The target, transketolase, had this sequence: MECIVRHSVDDKVTVIAAGVTLHEALLAADELARKDIAIRVIDLFTVKPLDVITIITSAKATGGRVVTVEDHHPEGGIGEAVCAAVAMEPDIVVEQLAVVGVPRSGRSSELLNMFGIGASQIIQAVENLLEMD

The starting binder was a nanobody (VHH) of 121 residues: QVQLVESGGRLVQTGGSLRLSCAASGDTFRINSNGWFRQAPGKEREFVAAINASDGSTYYADSVAGRFTISRDNAKNTVALQMNSLKPEDTAIYYCAAVVRRGRYRYSFYWGQGTQVTVSS

Co-folded model of the target and the binder:
Amino acid sequence: MECIVRHSVDDKVTVIAAGVTLHEALLAADELARKDIAIRVIDLFTVKPLDVITIITSAKATGGRVVTVEDHHPEGGIGEAVCAAVAMEPDIVVEQLAVVGVPRSGRSSELLNMFGIGASQIIQAVENLLEMD
Amino acid sequence: QVQLVESGGRLVQTGGSLRLSCAASGDTFRINSNGWFRQAPGKEREFVAAINASDGSTYYADSVAGRFTISRDNAKNTVALQMNSLKPEDTAIYYCAAVVRRGRYRYSFYWGQGTQVTVSS
Repeated sequence: MECIVRHSVDDKVTVIAAGVTLHEALLAADELARKDIAIRVIDLFTVKPLDVITIITSAKATGGRVVTVEDHHPEGGIGEAVCAAVAMEPDIVVEQLAVVGVPRSGRSSELLNMFGIGASQIIQAVENLLEMD
Repeated sequence: QVQLVESGGRLVQTGGSLRLSCAASGDTFRINSNGWFRQAPGKEREFVAAINASDGSTYYADSVAGRFTISRDNAKNTVALQMNSLKPEDTAIYYCAAVVRRGRYRYSFYWGQGTQVTVSS
């Protein structure tokens, strides 16, 4: 399974990202690791067909905590596909981070943070999910 | 849900100054950040400047750093771009942008219709 790009035995949250948001997810993973919070990062190359087994397996391995991060139009996007994939599974929570309409020149790390889908927002979403349980 | 209207674009001479303004209306309390982008004929829309609505931090494209200043008036829901030392390559349609919170961790980019800035030699 080639879409899991970062994992450990002690992962607490699964973060699913693609393209420019993958880089932000990996930055978030590094920062969270300094706080002793391990996260799993999945690089989602193709929304259709979605690898449902990998997503459900990773979600269950990380306490049912999932974050999706995307910078594309929400219709047919990562968050909706992941929510549909886990809809019948008990105890899985998906937090969706998305900004619609991000221009190409606005995709540097600093601007993604300013636009609400950067590493700092991923970190906050992860920490919020850990506090809910 | 947010409407943006730019104003202030006009013809100016090289070396001159110009102040653009952008008025926001609608669900303005949901604005997370504001920005200015520009599009020259035959080119893609490019980033110029951005400002965070909560802490006021600013970012600039390298091509305008030191010459342009973005600012925000929270009371009036306006964003301004002060442009100094203008060059012919600054000629473009300037678009105001807002990043608007649509839900928990979900945002949308909203655009104005643009205002033309022309810098003559």

Residues are numbered sequentially along each chain, not by an antibody scheme. Nothing here was measured in an experiment: all structures and effects on binding were computed.

The site combined a target strand (Glu95 to Val100), the loop after it, and a helical stretch bearing Leu111, Met114 and Phe115. The nanobody's third binding loop, CDR3, lay along the strand, where binder Tyr105, Tyr107 and Phe109 made backbone hydrogen bonds to target Ala98 and Val100. CDR1 and CDR2 met the helical stretch, while framework residues covered the target loop around Pro103. This design served as the initial running best.

## Mutant 1: V99L

Binder Val99, in CDR3, rested against target Phe115. Replacing it with leucine gave a predicted loss, and the change was dropped. The mutant could not be placed reliably on the target, so its contacts were unknown. Leucine is also hydrophobic but reaches farther and branches differently, which suggests that shape mattered here.

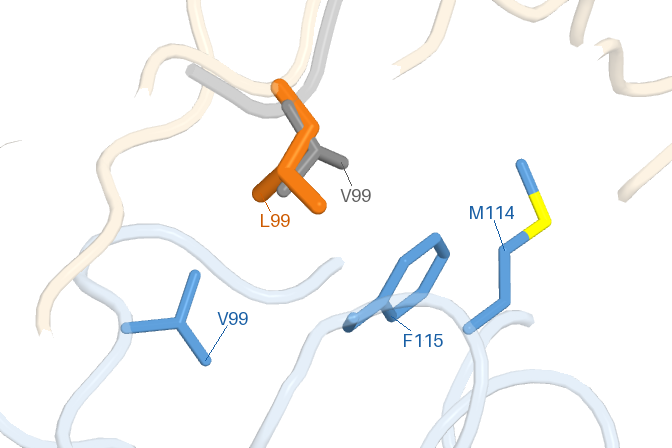
V99L near target Val99, Met114 and Phe115, with the old side chain in gray, the new one in orange and target residues in blue. Throughout, dashed lines are the polar contacts of just the one model drawn; the description keeps to bonds found in a majority of the models.

## Mutant 2: F109V

Binder Phe109 touched target Val99, Gly101, Val102, Pro103 and Phe115, and its backbone paired with that of target Val100. With valine in its place, the predicted effect was negative, so phenylalanine stayed. No dependable model of the complex emerged. A short, branched side chain may have been unable to reach across this largely nonpolar patch.

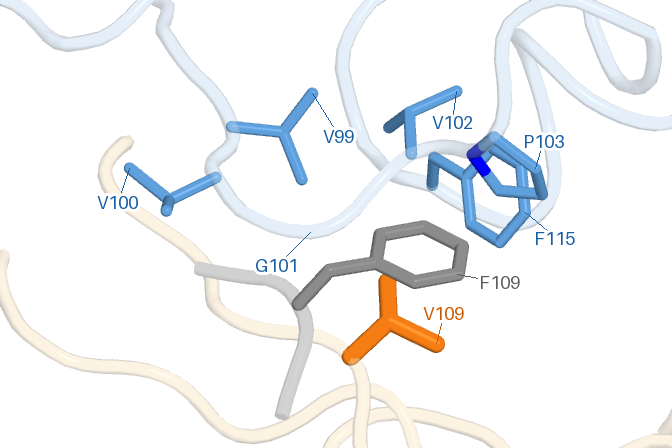
F109V beside target Val99 to Pro103 and Phe115.

## Mutant 3: V99Y

Tyrosine replaced binder Val99, the neighbour of target Phe115. The predicted loss was large, and valine was retained. The binding arrangement was uncertain, but the trend from valine through leucine to tyrosine suggests limited room, even for a ring that might otherwise suit an aromatic partner.

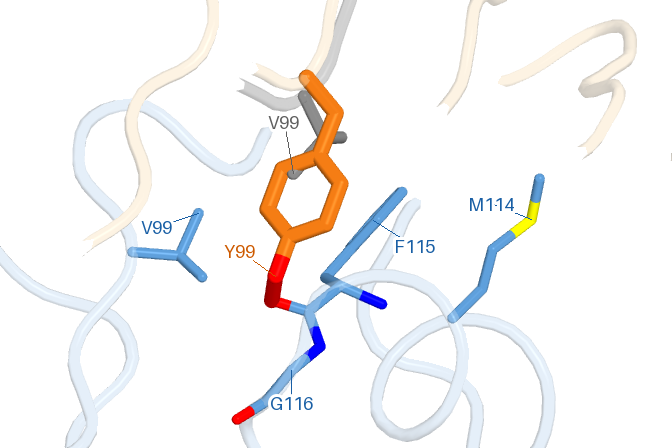
V99Y with target Val99, Met114, Phe115 and Gly116.

## Mutant 4: S33D+R106L

Binder Ser33, which touched target Met114 and hydrogen-bonded to its backbone, became aspartate. Binder Arg106, which hydrogen-bonded to target Gln96, became leucine. Together they produced a predicted loss, and neither was kept. The new contacts could not be established. Aspartate may have brought charge too near a nonpolar surface, and leucine's side chain cannot hydrogen-bond, but either change could have been responsible.

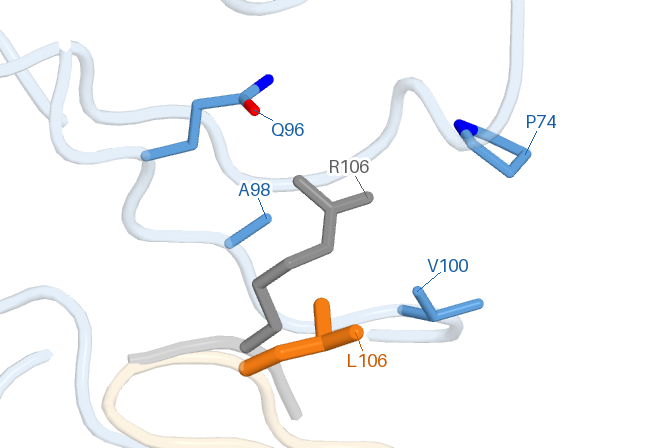
The R106L change near target Pro74, Gln96, Ala98 and Val100.

## Mutant 5: F109Y

This change added a hydroxyl to binder Phe109, whose ring lay between target Phe115 and the Gly101 to Pro103 loop. A large predicted loss followed, leaving the running best unchanged. Without a trustworthy structure, the reason can only be guessed: the hydroxyl may have crowded the site or been buried without a hydrogen-bond partner.

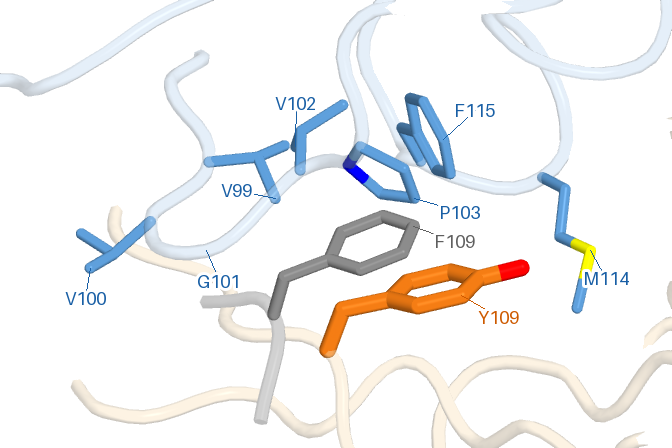
F109Y among target Val99 to Pro103, Met114 and Phe115.

## Mutant 6: F109P

Proline took the place of binder Phe109, which paired backbone to backbone with target Val100. The predicted effect was strongly negative, and the mutant was set aside. It had no well-defined position on the target. Proline lacks a backbone NH and restricts the chain's shape, so it probably disturbed the strand pairing as well as removing the ring's contacts.

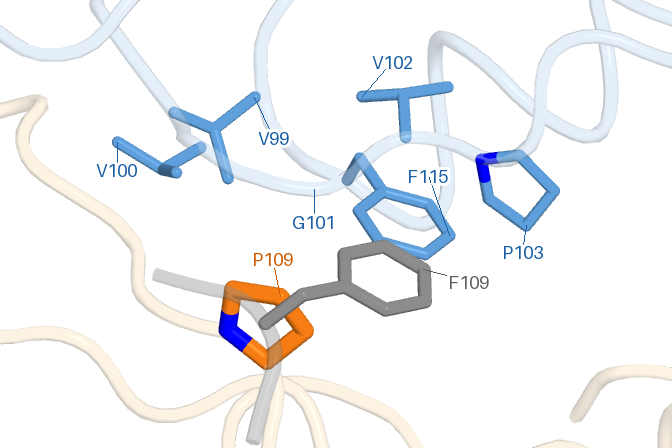
F109P with target Val100, its neighbours and Phe115.

## Mutant 7: R106Q

Binder Arg106, the hydrogen-bond partner of target Gln96, became glutamine. This brought a predicted gain, and the mutant became the running best. Gln106 hydrogen-bonded to the backbone of target Gln96, while binder Arg104 no longer packed against target Glu95. A shorter, neutral amide may have suited the strand's edge better than a long, charged side chain.

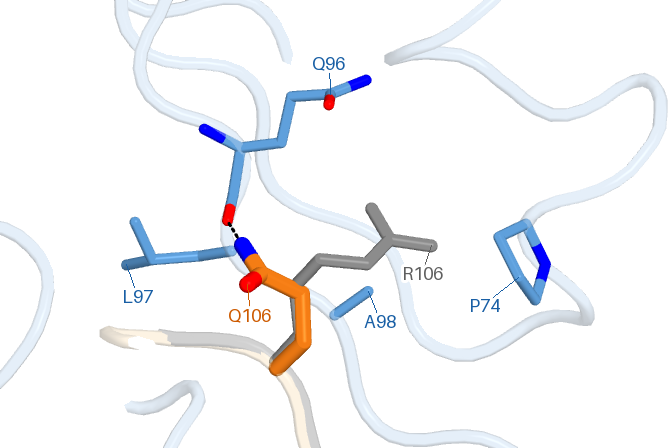
R106Q beside target Pro74, Gln96, Leu97 and Ala98.

## Mutant 8: F109M

On the R106Q background, methionine replaced binder Phe109, which had contacted target Val99 to Pro103 and Phe115. The predicted effect was positive, and F109M was carried forward.

Met109 kept the backbone bond to target Val100 and lay against Gly101, Val102 and Phe115, though no longer against Val99 or Pro103. Elsewhere, binder Phe37 reached target Gly106, and binder Tyr107 reached target Ile117. Being long, nonpolar and flexible, methionine probably filled the space while letting its neighbours settle more closely.

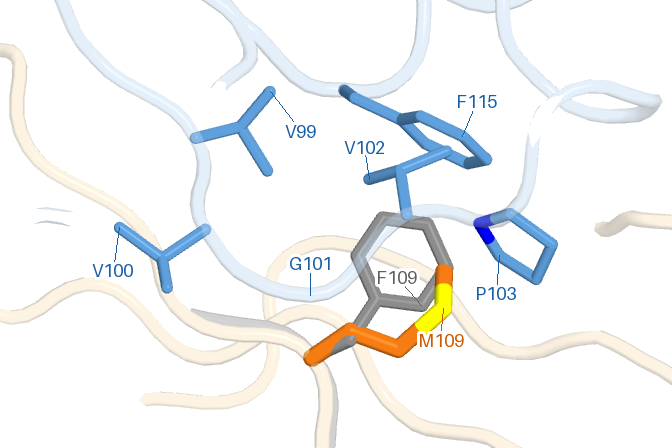
F109M among target Val99 to Pro103 and Phe115.

## Mutant 9: N52M+M109Y

Binder Asn52, a CDR2 residue touching target Met114, became methionine, and binder Met109, against target Gly101, Val102 and Phe115, became tyrosine. The pair was discarded after a large predicted loss. The modelled complex was too uncertain to read. Tyrosine at 109 had already fared badly alone, making it the likelier cause, but the effect of N52M was not isolated.

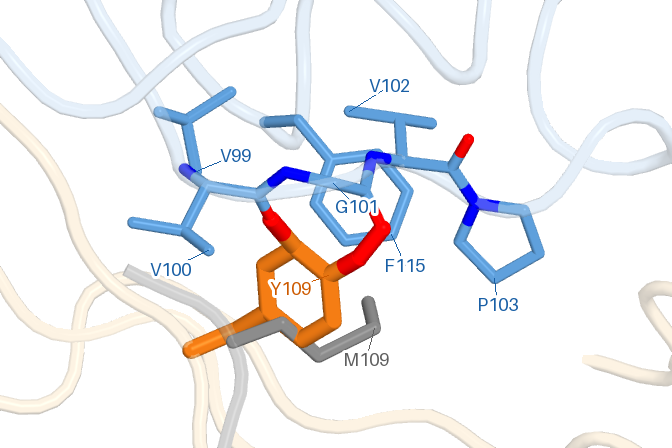
The M109Y change near target Val99 to Pro103 and Phe115.

## Mutant 10: N32W

In CDR1, binder Asn32 hydrogen-bonded to the backbone of target Met114. Tryptophan here led to a predicted loss and was not adopted. Trp32 bonded to the backbones of target Asn113 and Met114 and touched Gly116. However, binder Phe37 lost target Gly106, and binder Phe47 lost its packing and backbone bond with target Ser105. The bulky ring may have shifted the nanobody, gaining local contacts at the framework's expense.

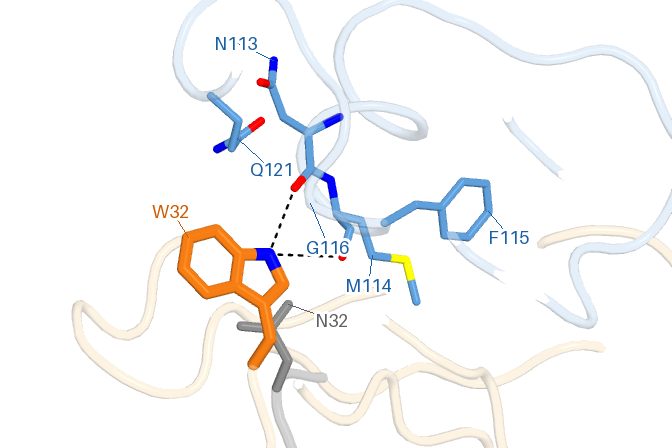
N32W with target Asn113 to Gly116 and Gln121.

## Mutant 11: S33A

Binder Ser33, which in the running best simply leaned on target Met114, was trimmed to alanine. Predicted binding was essentially unchanged, and serine remained. Ala33 touched target Met114 and Phe115, suggesting that the hydroxyl contributed little and that either small side chain could fit.

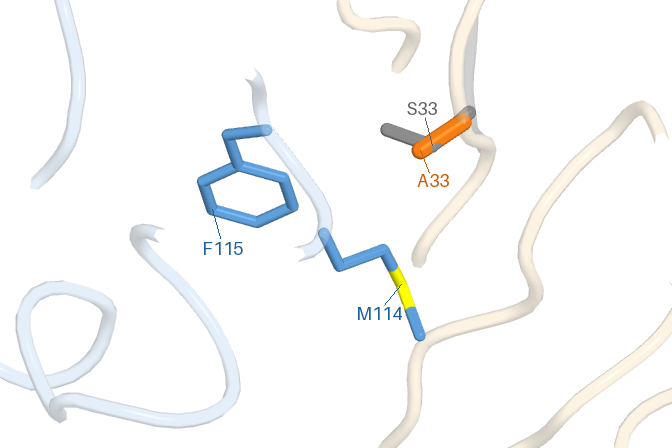
S33A next to target Met114 and Phe115.

## Mutant 12: Y107F+S108E

Binder Tyr107 paired with the backbones of target Ala98 and Val100 and lay over Val99, Gly116 and Ile117, while binder Ser108 only grazed target Val100. Changing them to phenylalanine and glutamate yielded a predicted gain, and both changes entered the running best.

Phe107 preserved the tyrosine's contacts, and Glu108 remained at the fringe of target Val100. The contacts therefore did not explain the gain, and neither change could be credited alone.

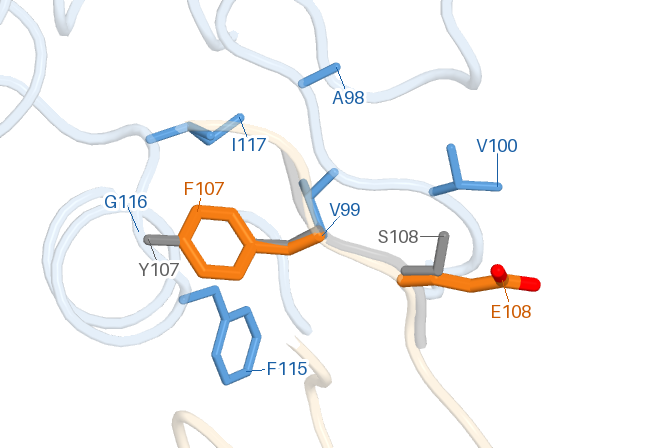
Y107F+S108E against target Ala98 to Val100 and Phe115 to Ile117.

## Mutant 13: M109D

Aspartate was substituted for binder Met109, which nestled against target Gly101, Val102 and Phe115. The result was a large predicted loss, so methionine stayed. No reliable bound arrangement was found. A short, charged side chain would probably shed water here without finding a compensating partner, and would leave nonpolar surface uncovered.

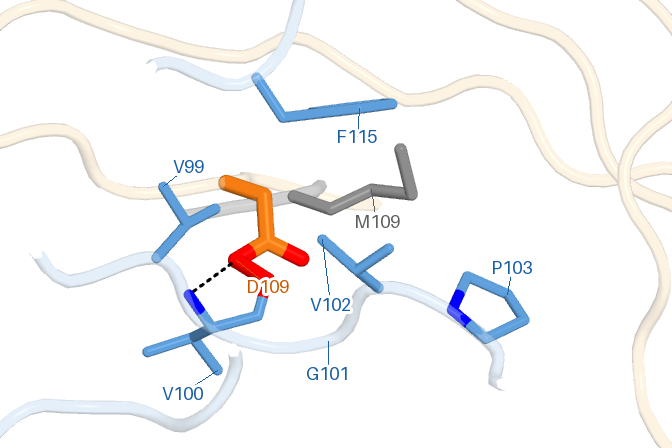
M109D beside target Val99 to Pro103 and Phe115.

## Mutant 14: Y59R

Binder Tyr59, in CDR2, lay against Glu110 and Leu111 of the target helix. Arginine had a strongly negative predicted effect and was rejected. Its contacts could not be assigned with confidence. Although arginine could in principle pair with target Glu110, its flexible, charged side chain may have been a poor replacement for a ring over Leu111.

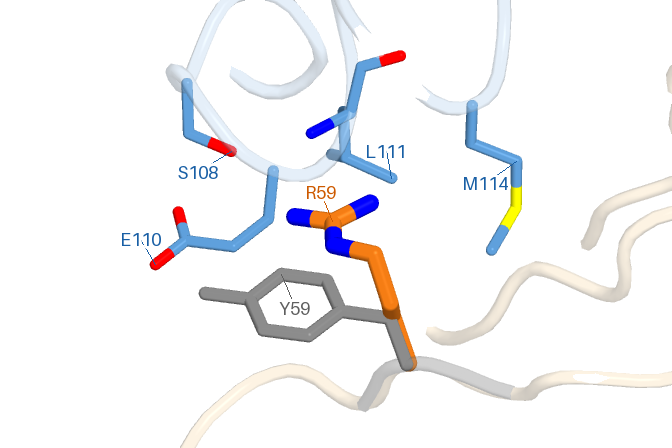
Y59R, laid onto the earlier design's pose, near target Ser108, Glu110, Leu111 and Met114.

## Mutant 15: F107L

Binder Phe107, spanning target Val99, Gly116 and Ile117, became leucine. The mutant showed a predicted loss and did not replace the running best. Leu107 kept the backbone pairing and still touched target Val99 and Gly116, but not Ile117. Binder Ala50 gained contact with target Phe115, which apparently did not make up for the reduced reach at 107.

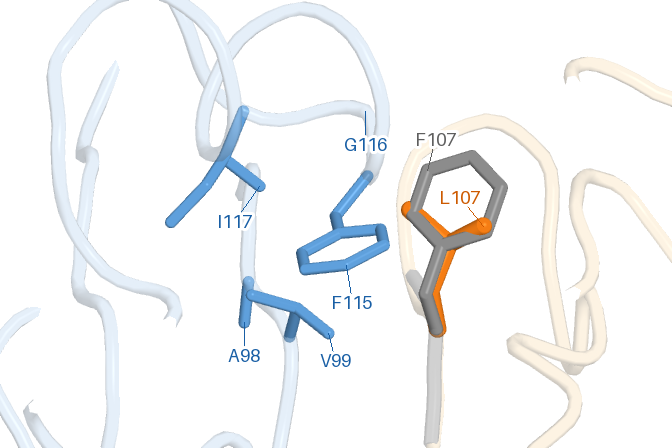
F107L with target Ala98, Val99 and Phe115 to Ile117.

## Mutant 16: F107V

Valine replaced binder Phe107, which combined its ring contacts with backbone bonds to target Ala98 and Val100. The predicted loss was large, and phenylalanine was kept.

Val107 retained only the bond to target Ala98 and contact with target Val99. Binder Asn32 and Tyr105 lost their bonds to the target backbone, and binder Phe37 left target Gly106, although binder Ser33 gained a bond to the backbone of target Met114. The decline from phenylalanine through leucine to valine suggests that a large side chain here steadied the wider interface.

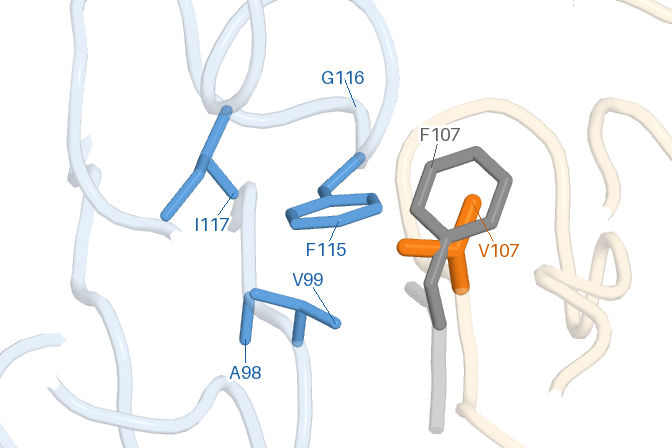
F107V near target Ala98, Val99 and Phe115 to Ile117.

## Mutant 17: Y59T

Binder Tyr59, resting on target Glu110 and Leu111, was changed to threonine. The predicted effect was negative, so tyrosine remained. Thr59 touched the same residues and added a hydrogen bond to target Glu110, and binder Glu44 formed a salt bridge with target Arg104. These additions did not account for a loss. Threonine perhaps covered less of the helix than tyrosine, while disturbing it less than arginine.

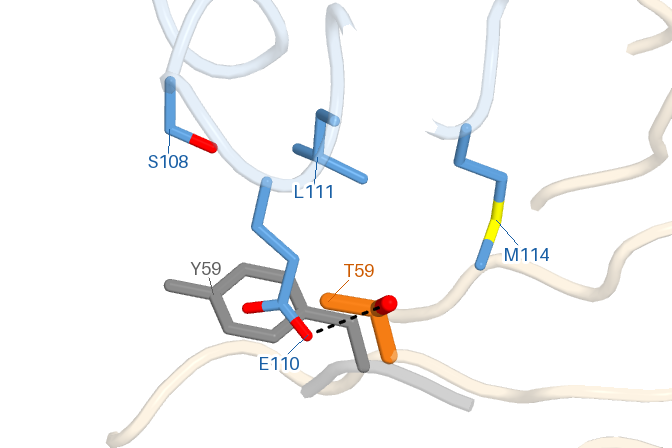
Y59T beside target Ser108, Glu110, Leu111 and Met114.

## Mutant 18: N32V

Binder Asn32, hydrogen-bonded to the backbone of target Met114, became valine. This caused a large predicted loss and was not retained. Val32 made no lasting contact with the target, and binder Phe107 lost its hold on target Ile117. Valine's side chain cannot donate a hydrogen bond, which may explain why it fared worse than tryptophan, which preserved that bond.

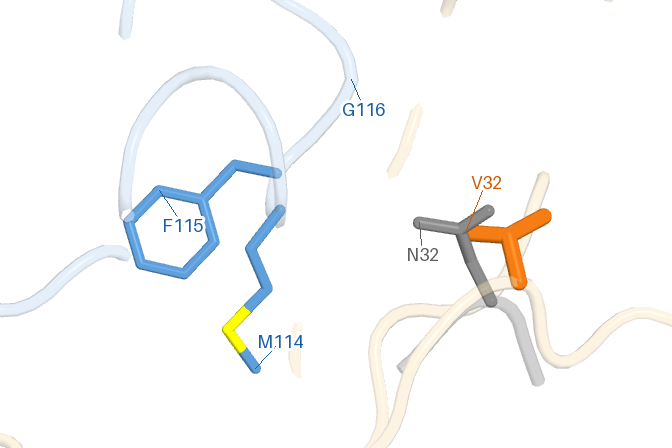
N32V with target Met114, Phe115 and Gly116.

## The overall best design

The best design carried R106Q+Y107F+S108E+F109M, all in CDR3. It showed a large predicted gain over the start, although its interface was modelled with only moderate confidence.

Its sequence was: QVQLVESGGRLVQTGGSLRLSCAASGDTFRINSNGWFRQAPGKEREFVAAINASDGSTYYADSVAGRFTISRDNAKNTVALQMNSLKPEDTAIYYCAAVVRRGRYQFEMYWGQGTQVTVSS

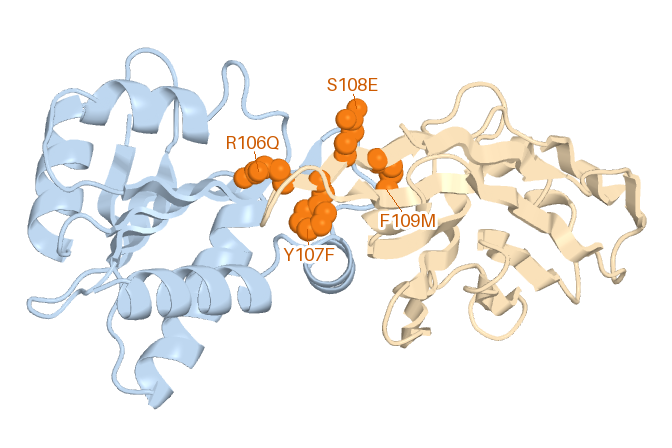
The final complex, with the target in pale blue, the binder in pale orange and side chains that differ from the start as orange spheres.

## What this target wants from a binder

The predictions favored a CDR3 whose backbone paired with target Ala98 and Val100 through binder positions 105, 107 and 109. At 109, flexible, nonpolar methionine did best, followed by phenylalanine; valine was disfavored, and tyrosine, proline and aspartate strongly so. At 107, an aromatic ring reaching target Ile117 was preferred to smaller aliphatic side chains. Glutamine was favored over arginine at 106, while Glu108 was tested only alongside Phe107.

Around the target helix, the predictions favored compact valine at binder 99, tyrosine at 59 and a modestly sized hydrogen-bond donor, asparagine, at 32. Serine or alanine served at 33. Binder Arg104 and Tyr105 against the target strand, and framework Phe37, Arg45, Phe47 and Trp111 along the target loop, also made contacts but were never varied. The changes to avoid, by these predictions, were added bulk at binder 32 or 99, a purely nonpolar side chain at 32, polar groups at 109, and removal of the rings at 59 or 107.